User: What chemical problem does this site on a MarR family transcriptional regulator from Pseudomonadota pose for a 92-residue minibinder?

Target: MAEHIADPEADRTLTLAGDLRVALGAVIRRLRDQANPGDLTWSQKSVLSRIEREGPATISALARAEGVRPQSMGATVSGLETAGWLHGAPDPNDGRQTVLSLTPACVDMIRA

Starting binder: MSKKSKKRRRRRRRRRRRRLRENMEEVLRVVKKFAELEELPGFGESYFEIFEALRRAIKLIFSAADPGLGKDRIDELLEDQIELEEKLEKKQ

In silico complex, binder last:
Amino acid sequence: MAEHIADPEADRTLTLAGDLRVALGAVIRRLRDQANPGDLTWSQKSVLSRIEREGPATISALARAEGVRPQSMGATVSGLETAGWLHGAPDPNDGRQTVLSLTPACVDMIRA
Amino acid sequence: MSKKSKKRRRRRRRRRRRRLRENMEEVLRVVKKFAELEELPGFGESYFEIFEALRRAIKLIFSAADPGLGKDRIDELLEDQIELEEKLEKKQ
């Protein structure tokens, strides 16, 4: 390691980053201890929460809203469909697209 | 490179560092608020807010190493952090 040069601005940023890591860990531990019906990943929870709040959506719309690639959203949605939390139906405005909605089981899970 | 151009680059870097600190302070305040709640909310609007705060925290912590960090990678890092916390707890 070469000689260190003090940088007060970098030191403050490192301190804030450390504080963020501690706070992040605290929230993660609290969320982990919270019940997780359905054994959902964070990405899956984010998608379900968005549909519940904003209504049914296509994979393209979800991908844009979540800031992820369509391929990644497709994988997340596929897992949720397989688990019975989402179902797809043809878009009434474009029958070639599929609109994803919460299943009744998912709504019951969210309210539990 | 002219003196005027170098001064503009220094001012731009200073503004970016200040904005980073301000963002980190804001996110820290929000995350601490959730960490201090007696009960965290379930699904719904408040759960979405927790997710976004955690994503912002991950982004700020790791963005210096990866400026092109997207939500896909942020979500992977968050999942990795959760798995790490589970492993550490099992050792107790």
């Amino acid at each position: 390691m070469a000689e260190h040069i003090a940088d007060p601005e970098a030191d403050r940023t490192l301190t804030l980053a450390g504080d963020l890591r501690v706070a992040l860990g605290a929230v993660i531990r609290r969320l982990r201890d919270q019940a997780n019906p359905g054994d959902l990943t964070w990405s899956q929870k984010s998608v379900l929460s968005r549909i519940e709040r904003e209504g049914p959506a296509t994979i393209s719309a979800l991908a844009r809203a979540e800031g992820v690639r369509p391929q990644s959203m497709g994988a997340t949605v596929s897992g949720l469909e397989t688990a019975g939390w989402l179902h797809g139906a043809p878009d009434p405005n474009d029958g070639r697209q599929t609109v994803l909605s919460l299943t009744p089981a998912c709504v019951d899970m969210i309210r539990a | 490179m002219s003196k005027k151009s170098k001064k503009r680059r220094r001012r731009r870097r200073r503004r970016r560092r200040r904005r980073l600190r301000e963002n980190m302070e804001e996110v820290l305040r929000v995350v601490k608020k959730f960490a201090e709640l007696e009960e965290l909310p379930g699904f719904g609007e408040s759960y979405f807010e927790i997710f976004e705060a955690l994503r912002r925290a991950i982004k700020l912590i790791f963005s210096a190493a990866d400026p092109g960090l997207g939500k896909d990678r942020i979500d992977e890092l968050l999942e990795d952090q959760i798995e790490l916390e589970e492993k550490l707890e099992k050792k107790q």

Expert: The site is largely helical, and its leucines, valines and tryptophan lie among many arginines and several acidic residues. A binder has to cover the greasy surface while giving nearby charges either partners or access to water. Every structure and binding outcome here is computed rather than measured.

User: If the binder carries Leu28Met, Phe34Tyr and Asp75Asn, does its predicted binding get stronger?

Expert: Yes, it is predicted to strengthen, and this variant becomes the running best. In the binder's first helix, Met28 lies against target Asp19 and Leu20, as leucine does. Tyr34 rests on target Val27 and makes a backbone hydrogen bond with Arg30, both of which phenylalanine only grazes. In the third helix, Asn75 trades a faint contact with target Ser43 for a hydrogen bond to the Glu66 backbone. This comparison alone cannot divide the credit.

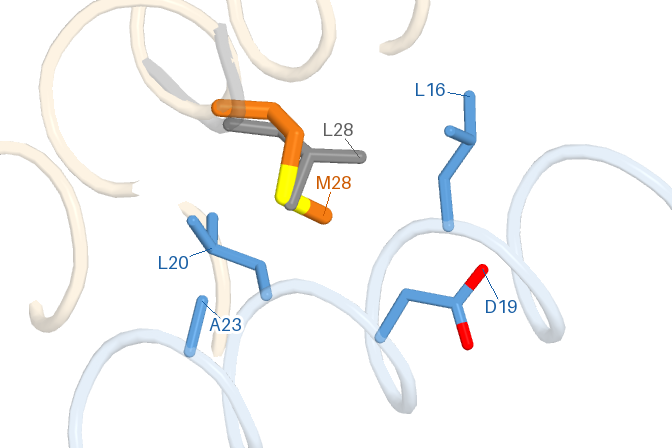
Leu28Met, with the old side chain gray, the new one orange, and target Leu16, Asp19, Leu20 and Ala23 blue. Dashes in these pictures mark polar contacts in a single prediction; the text counts only contacts that most of the models share.

User: Is the variant with Arg17Glu, Pro41Asn and Glu86Trp affinity-enhancing, affinity-reducing or neutral?

Expert: Strongly affinity-reducing, by prediction, with no reliable placement on the target. In the running best, first-helix Arg17 pairs with target Asp7, loop Pro41 makes a backbone hydrogen bond with target Gln34, and third-helix Glu86 brushes target Arg32. Putting a negative charge beside Asp7 may hurt, but so may either other substitution.

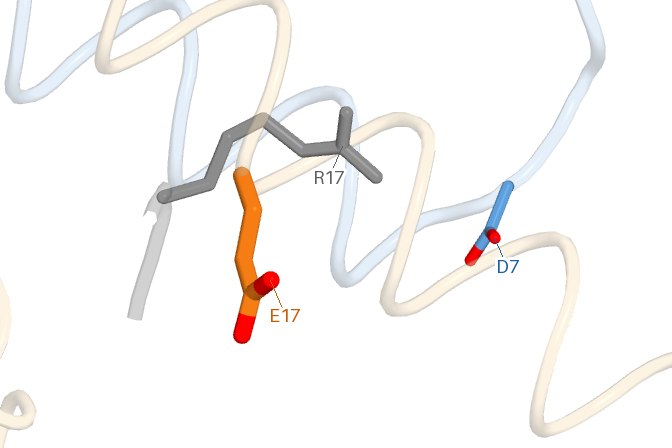
Arg17Glu, shown with target Asp7.

User: Does Tyr34Gln give better predicted affinity than the running best has?

Expert: No, predicted affinity is much poorer. The bound arrangement becomes uncertain, so glutamine's contacts cannot be read. Tyrosine covers target Val27 and has a backbone bond with Arg30, and a flexible polar side chain probably makes a poor replacement for its ring.

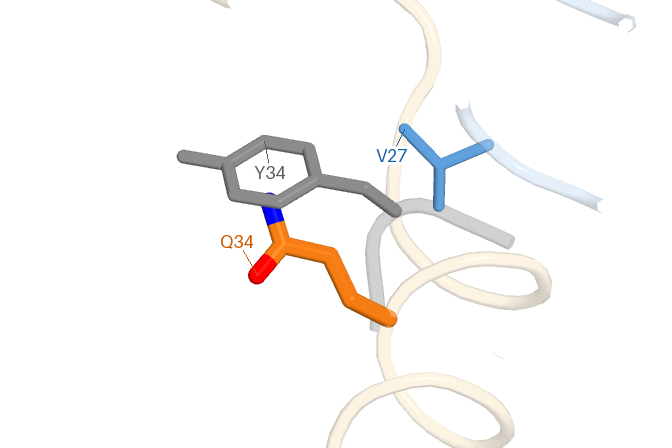
Tyr34Gln near target Val27, with the variant overlaid on the earlier design's pose.

User: Is the binder improved by Arg17His, Ala57Ile and Glu79His?

Expert: It appears not; modelled binding worsens. His17 touches target Ala10 and makes a backbone hydrogen bond with Thr13, but gives up the Asp7 salt bridge. In the second helix, Ile57 meets target Leu24 where alanine meets Leu20. In the third, His79 loses glutamate's light contact with target Trp42 and Ser43. The missing charge pair is one plausible cost.

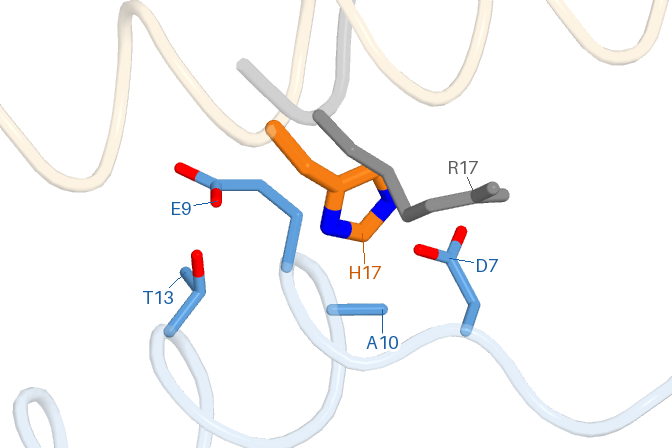
Arg17His with target Asp7, Glu9, Ala10 and Thr13.

User: If the binder carries Asn75Asp, is it expected to bind more strongly?

Expert: No, binding is expected to weaken instead. The restored aspartate touches and hydrogen-bonds to target Trp42, in place of asparagine's bond to the target Glu66 backbone. An amide can donate a hydrogen bond to a backbone carbonyl and a carboxylate cannot, which may explain the preference.

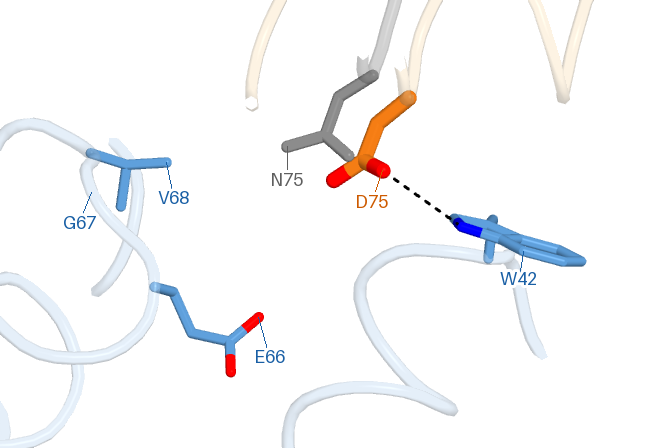
Asn75Asp with target Trp42, Glu66, Gly67 and Val68.

User: How would you classify the variant with Ala35Val, Glu38Gln and Ile82Met?

Expert: As sharply affinity-reducing in the prediction, which yields no trustworthy complex. Binder Ala35 and Glu38, where the first helix runs into a loop, both make backbone hydrogen bonds with target Arg30. Third-helix Ile82 sits against target Ile28 and Trp42. A branched valine might distort the turn, though its effect is not isolated.

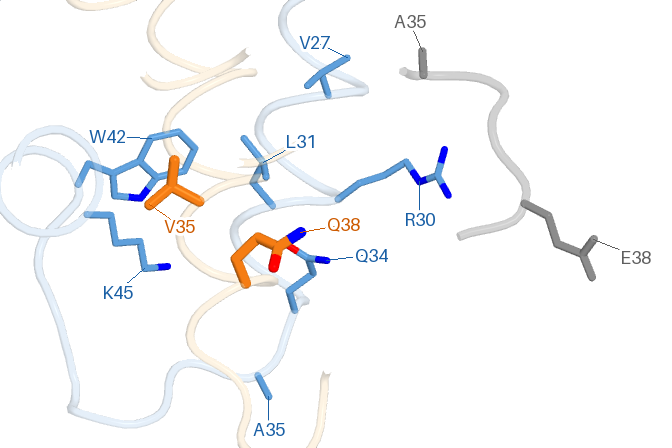
Ala35Val and Glu38Gln overlaid on the earlier design's pose, with target residues including Val27, Arg30, Leu31 and Gln34.

User: Do Glu36Arg and Glu38His give better computed affinity than the running best has?

Expert: No, computed affinity is far poorer, and the binder's position is unresolved. Before substitution, binder Glu36 skims target Arg30 and binder Glu38 has its backbone bond there. Removing two acids and adding a positive charge plausibly makes this turn less hospitable to the target's arginine.

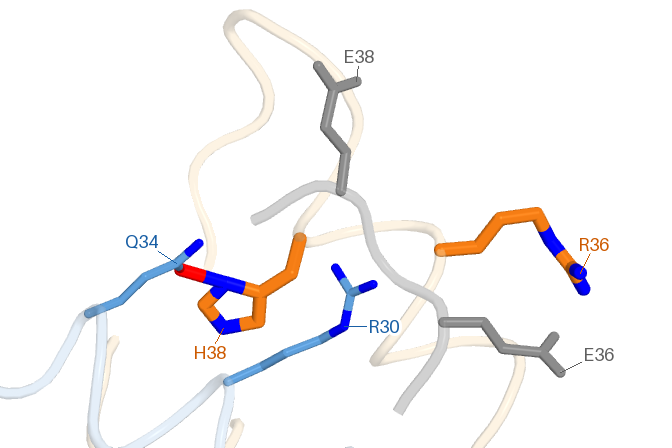
Glu36Arg and Glu38His with target Arg30 and Gln34.

User: Is the binder improved by Phe43Val, Arg55Gln and Leu78Phe?

Expert: It appears not; predicted binding worsens greatly. In the second helix, Val43 keeps phenylalanine's contacts with target Lys45, Leu48 and Ile110 but no longer reaches Leu40. Gln55 loses both the hydrogen bond to target Ser46 and the salt bridge with Glu66. Third-helix position 78 only grazes target Ile28 either way, so the second-helix losses seem the likelier cause.

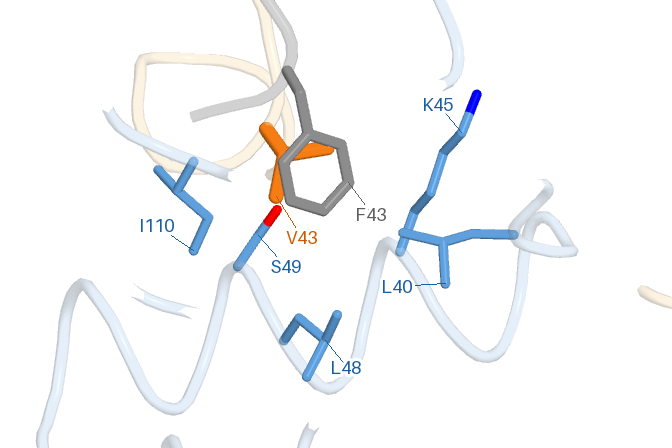
Phe43Val with target Leu40, Lys45, Leu48, Ser49 and Ile110.

User: With Phe43Gly, Phe51Leu and Asp72Val, does modelled binding get stronger?

Expert: No, modelled binding weakens severely, leaving no dependable pose. Two second-helix rings disappear: Phe43, and Phe51, which lies against target Trp42, Lys45 and Ser46. Third-helix Asp72 has only marginal contact with target Gly67 and Val68. Lost aromatic packing and glycine's tendency to loosen helices could both contribute.

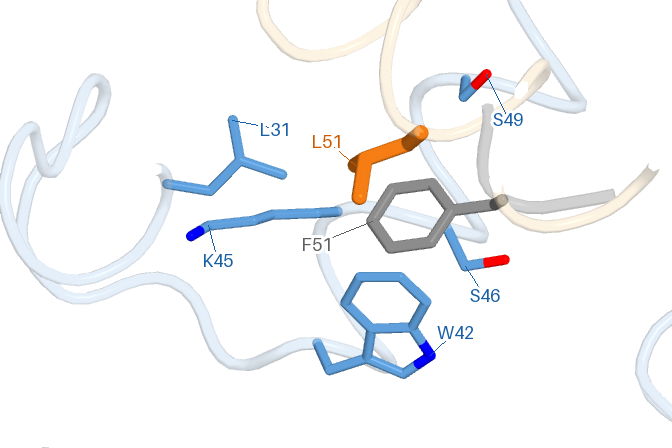
Phe51Leu with target Leu31, Trp42, Lys45, Ser46 and Ser49.

User: Does Glu25Arg give better predicted affinity than the running best has?

Expert: Yes, predicted affinity is better, and Arg25 joins the running best. This first-helix position leans on target Leu16 with either side chain. One turn away, binder Arg21 gains contacts with target Arg12 and Thr13, including a hydrogen bond to the latter, while some packing elsewhere is lost. The benefit may therefore be indirect, through how the helix settles.

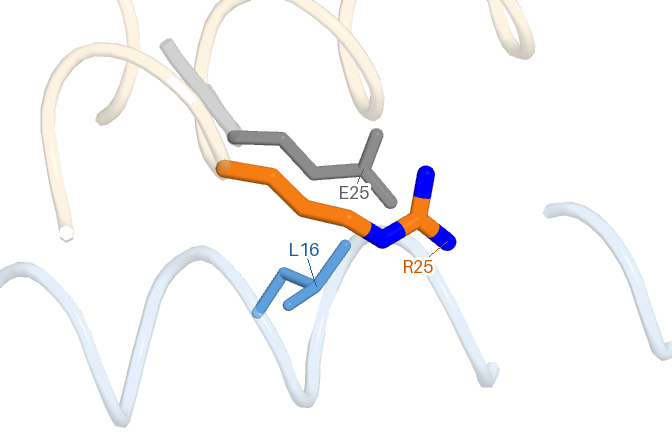
Glu25Arg beside target Leu16.

User: Is the binder improved by Arg14Lys, Tyr47Val and Glu85Ala?

Expert: It appears not; computed binding is much worse. First-helix Lys14 scarcely reaches target Glu9, which arginine rests against. Second-helix Val47 only brushes target Ser49, losing tyrosine's packing on Leu31 and Lys45 and its hydrogen bond to Gln34. Third-helix Ala85 gives up contacts with target Gly25, Ile28 and Arg32 and a salt bridge with Arg29. Each shortened side chain may share the blame.

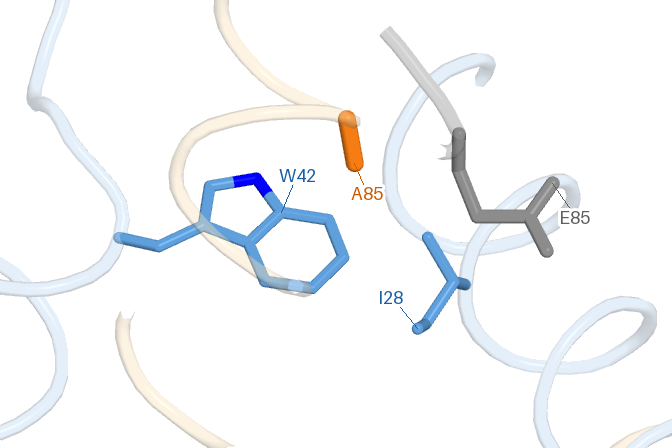
Glu85Ala with target Ile28 and Trp42, the old binder overlaid on the new pose.

User: If the binder carries Leu37Ala and Tyr47Phe, is stronger binding expected?

Expert: Yes, stronger binding is expected, and both pass into the running best. Loop position 37 keeps its backbone hydrogen bond with target Arg30. Phe47 loses the bond to target Gln34 but still covers Leu31 and Lys45, and adds Ser46 and Ser49. The hydroxyl thus seems dispensable, although either substitution could supply the gain.

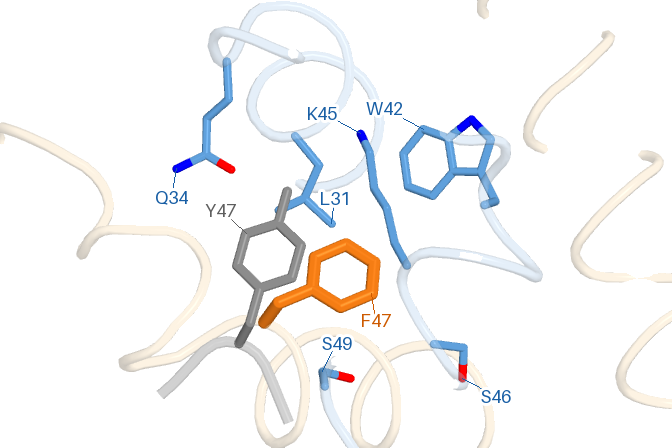
Tyr47Phe with target Leu31, Gln34, Trp42, Lys45, Ser46 and Ser49.

User: Is the variant with Ile61Phe and Lys90Arg affinity-enhancing, affinity-reducing or neutral?

Expert: It is predicted to be heavily affinity-reducing. Second-helix Phe61 adds target Ala17 and Leu24 to isoleucine's contacts with Leu20 and Arg21, but binder Ile58 and Gln81 lose their hold on that same Leu24. Third-helix position 90 has no lasting target contact either way. The larger ring may crowd out its neighbors.

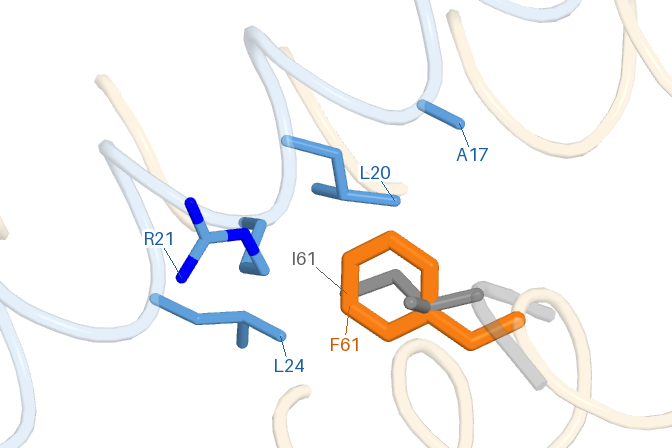
Ile61Phe with target Ala17, Leu20, Arg21 and Leu24.

User: Does Phe48His give better modelled affinity than the running best has?

Expert: No, modelled affinity is far poorer. Second-helix Phe48 spreads across target Ser49, Arg50 and Arg53. Histidine forms hydrogen bonds with Ser49 and Arg53 but leaves Arg50, and binder Arg17 and Arg55 lose their bonds to target Asp7 and Ser46, respectively. A broad nonpolar ring apparently suits these arginines better than added polar bonds do.

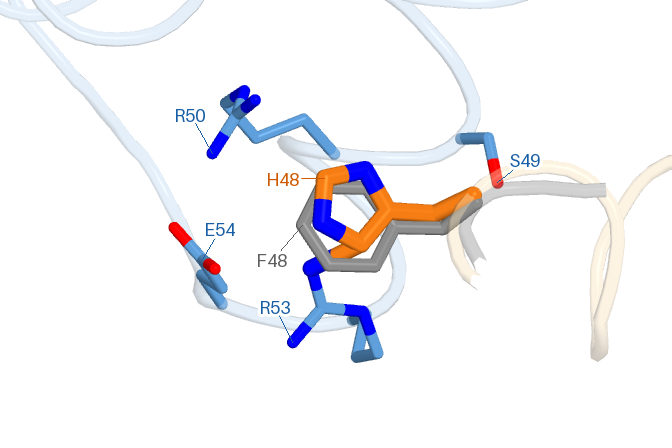
Phe48His with target Ser49, Arg50, Arg53 and Glu54.

User: Is the binder improved by Met28Leu?

Expert: It appears not; predicted binding falls steeply. Both side chains touch target Asp19 and Leu20, so the local contacts do not explain it. Binder Arg21 loses hydrogen bonds to target Thr13 and the Glu9 backbone, hinting that flexible methionine lets the first helix sit better.

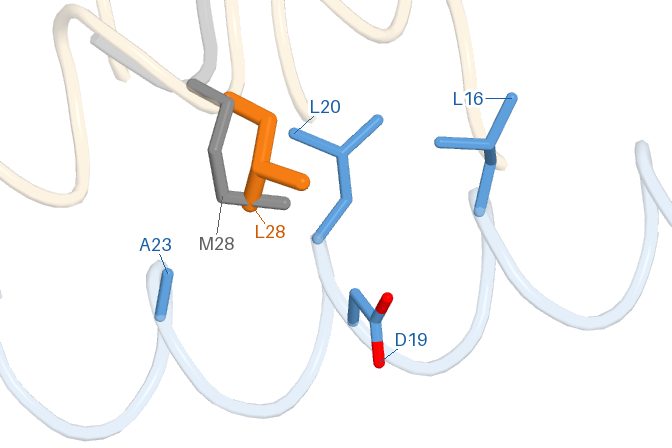
Met28Leu with target Leu16, Asp19, Leu20 and Ala23.

User: If the binder carries Arg17Tyr, does computed binding get stronger?

Expert: No, computed binding weakens instead. Tyrosine lies along target Glu9, Ala10 and Thr13 but forfeits the Asp7 salt bridge. Binder Arg13 picks up that partner, apparently without making up the loss. A preference for positive charge at position 17 would also fit the glutamate and histidine variants.

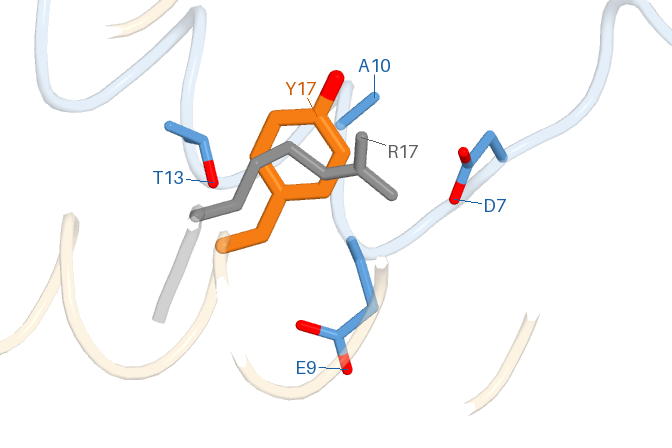
Arg17Tyr with target Asp7, Glu9, Ala10 and Thr13.

User: Which design is best overall?

Expert: The one carrying Glu25Arg, Leu28Met, Phe34Tyr, Leu37Ala, Tyr47Phe and Asp75Asn. It is predicted to bind far better than the start, with a confidently modelled interface.

Final binder: MSKKSKKRRRRRRRRRRRRLRENMREVMRVVKKYAEAEELPGFGESFFEIFEALRRAIKLIFSAADPGLGKDRINELLEDQIELEEKLEKKQ

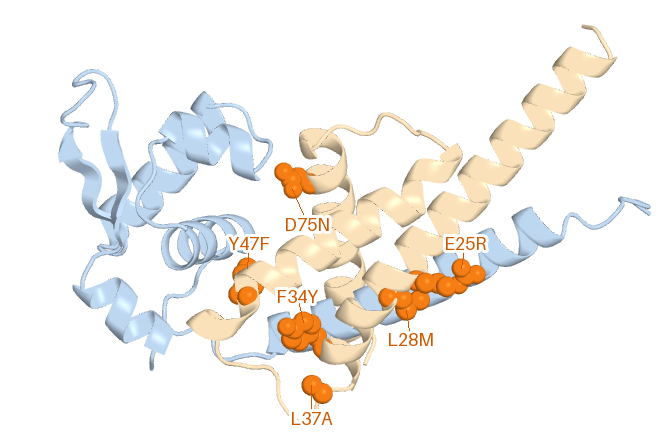
The whole final complex, with the target pale blue, the binder pale orange and side chains that differ from the start as orange spheres.

User: What does this target want from a binder?

Expert: The predictions favor a nonpolar core edged with complementary charges. Binder Met24, Met28, Val31, Leu54, Ile58 and Ile61 cover the target helix from Leu16 to Val27, and binder Ile82 meets target Ile28 and Trp42. Aromatic rings at binder positions 34, 43, 47, 48 and 51 extend that core. Single substitutions support the rings at 34 and 48, as well as Arg17, Arg25, Met28 and Asn75; the other preferences are less certain.

Around the core, binder Arg17, Arg18, Arg21 and Arg55 pair with the target acids Asp7, Glu9 and Glu66, while binder Glu52, Glu85 and Glu89 pair with target Arg50, Arg29 and Arg32. The binder's turn from 34 to 38 holds target Arg30 through backbone hydrogen bonds.

The predictions argue against stripping acids from that turn, shrinking the rings or swapping them for polar side chains, breaking the charge pairs and, probably, adding bulk at 61. They favor side chains that fit with their neighbors over those that merely touch more of the target.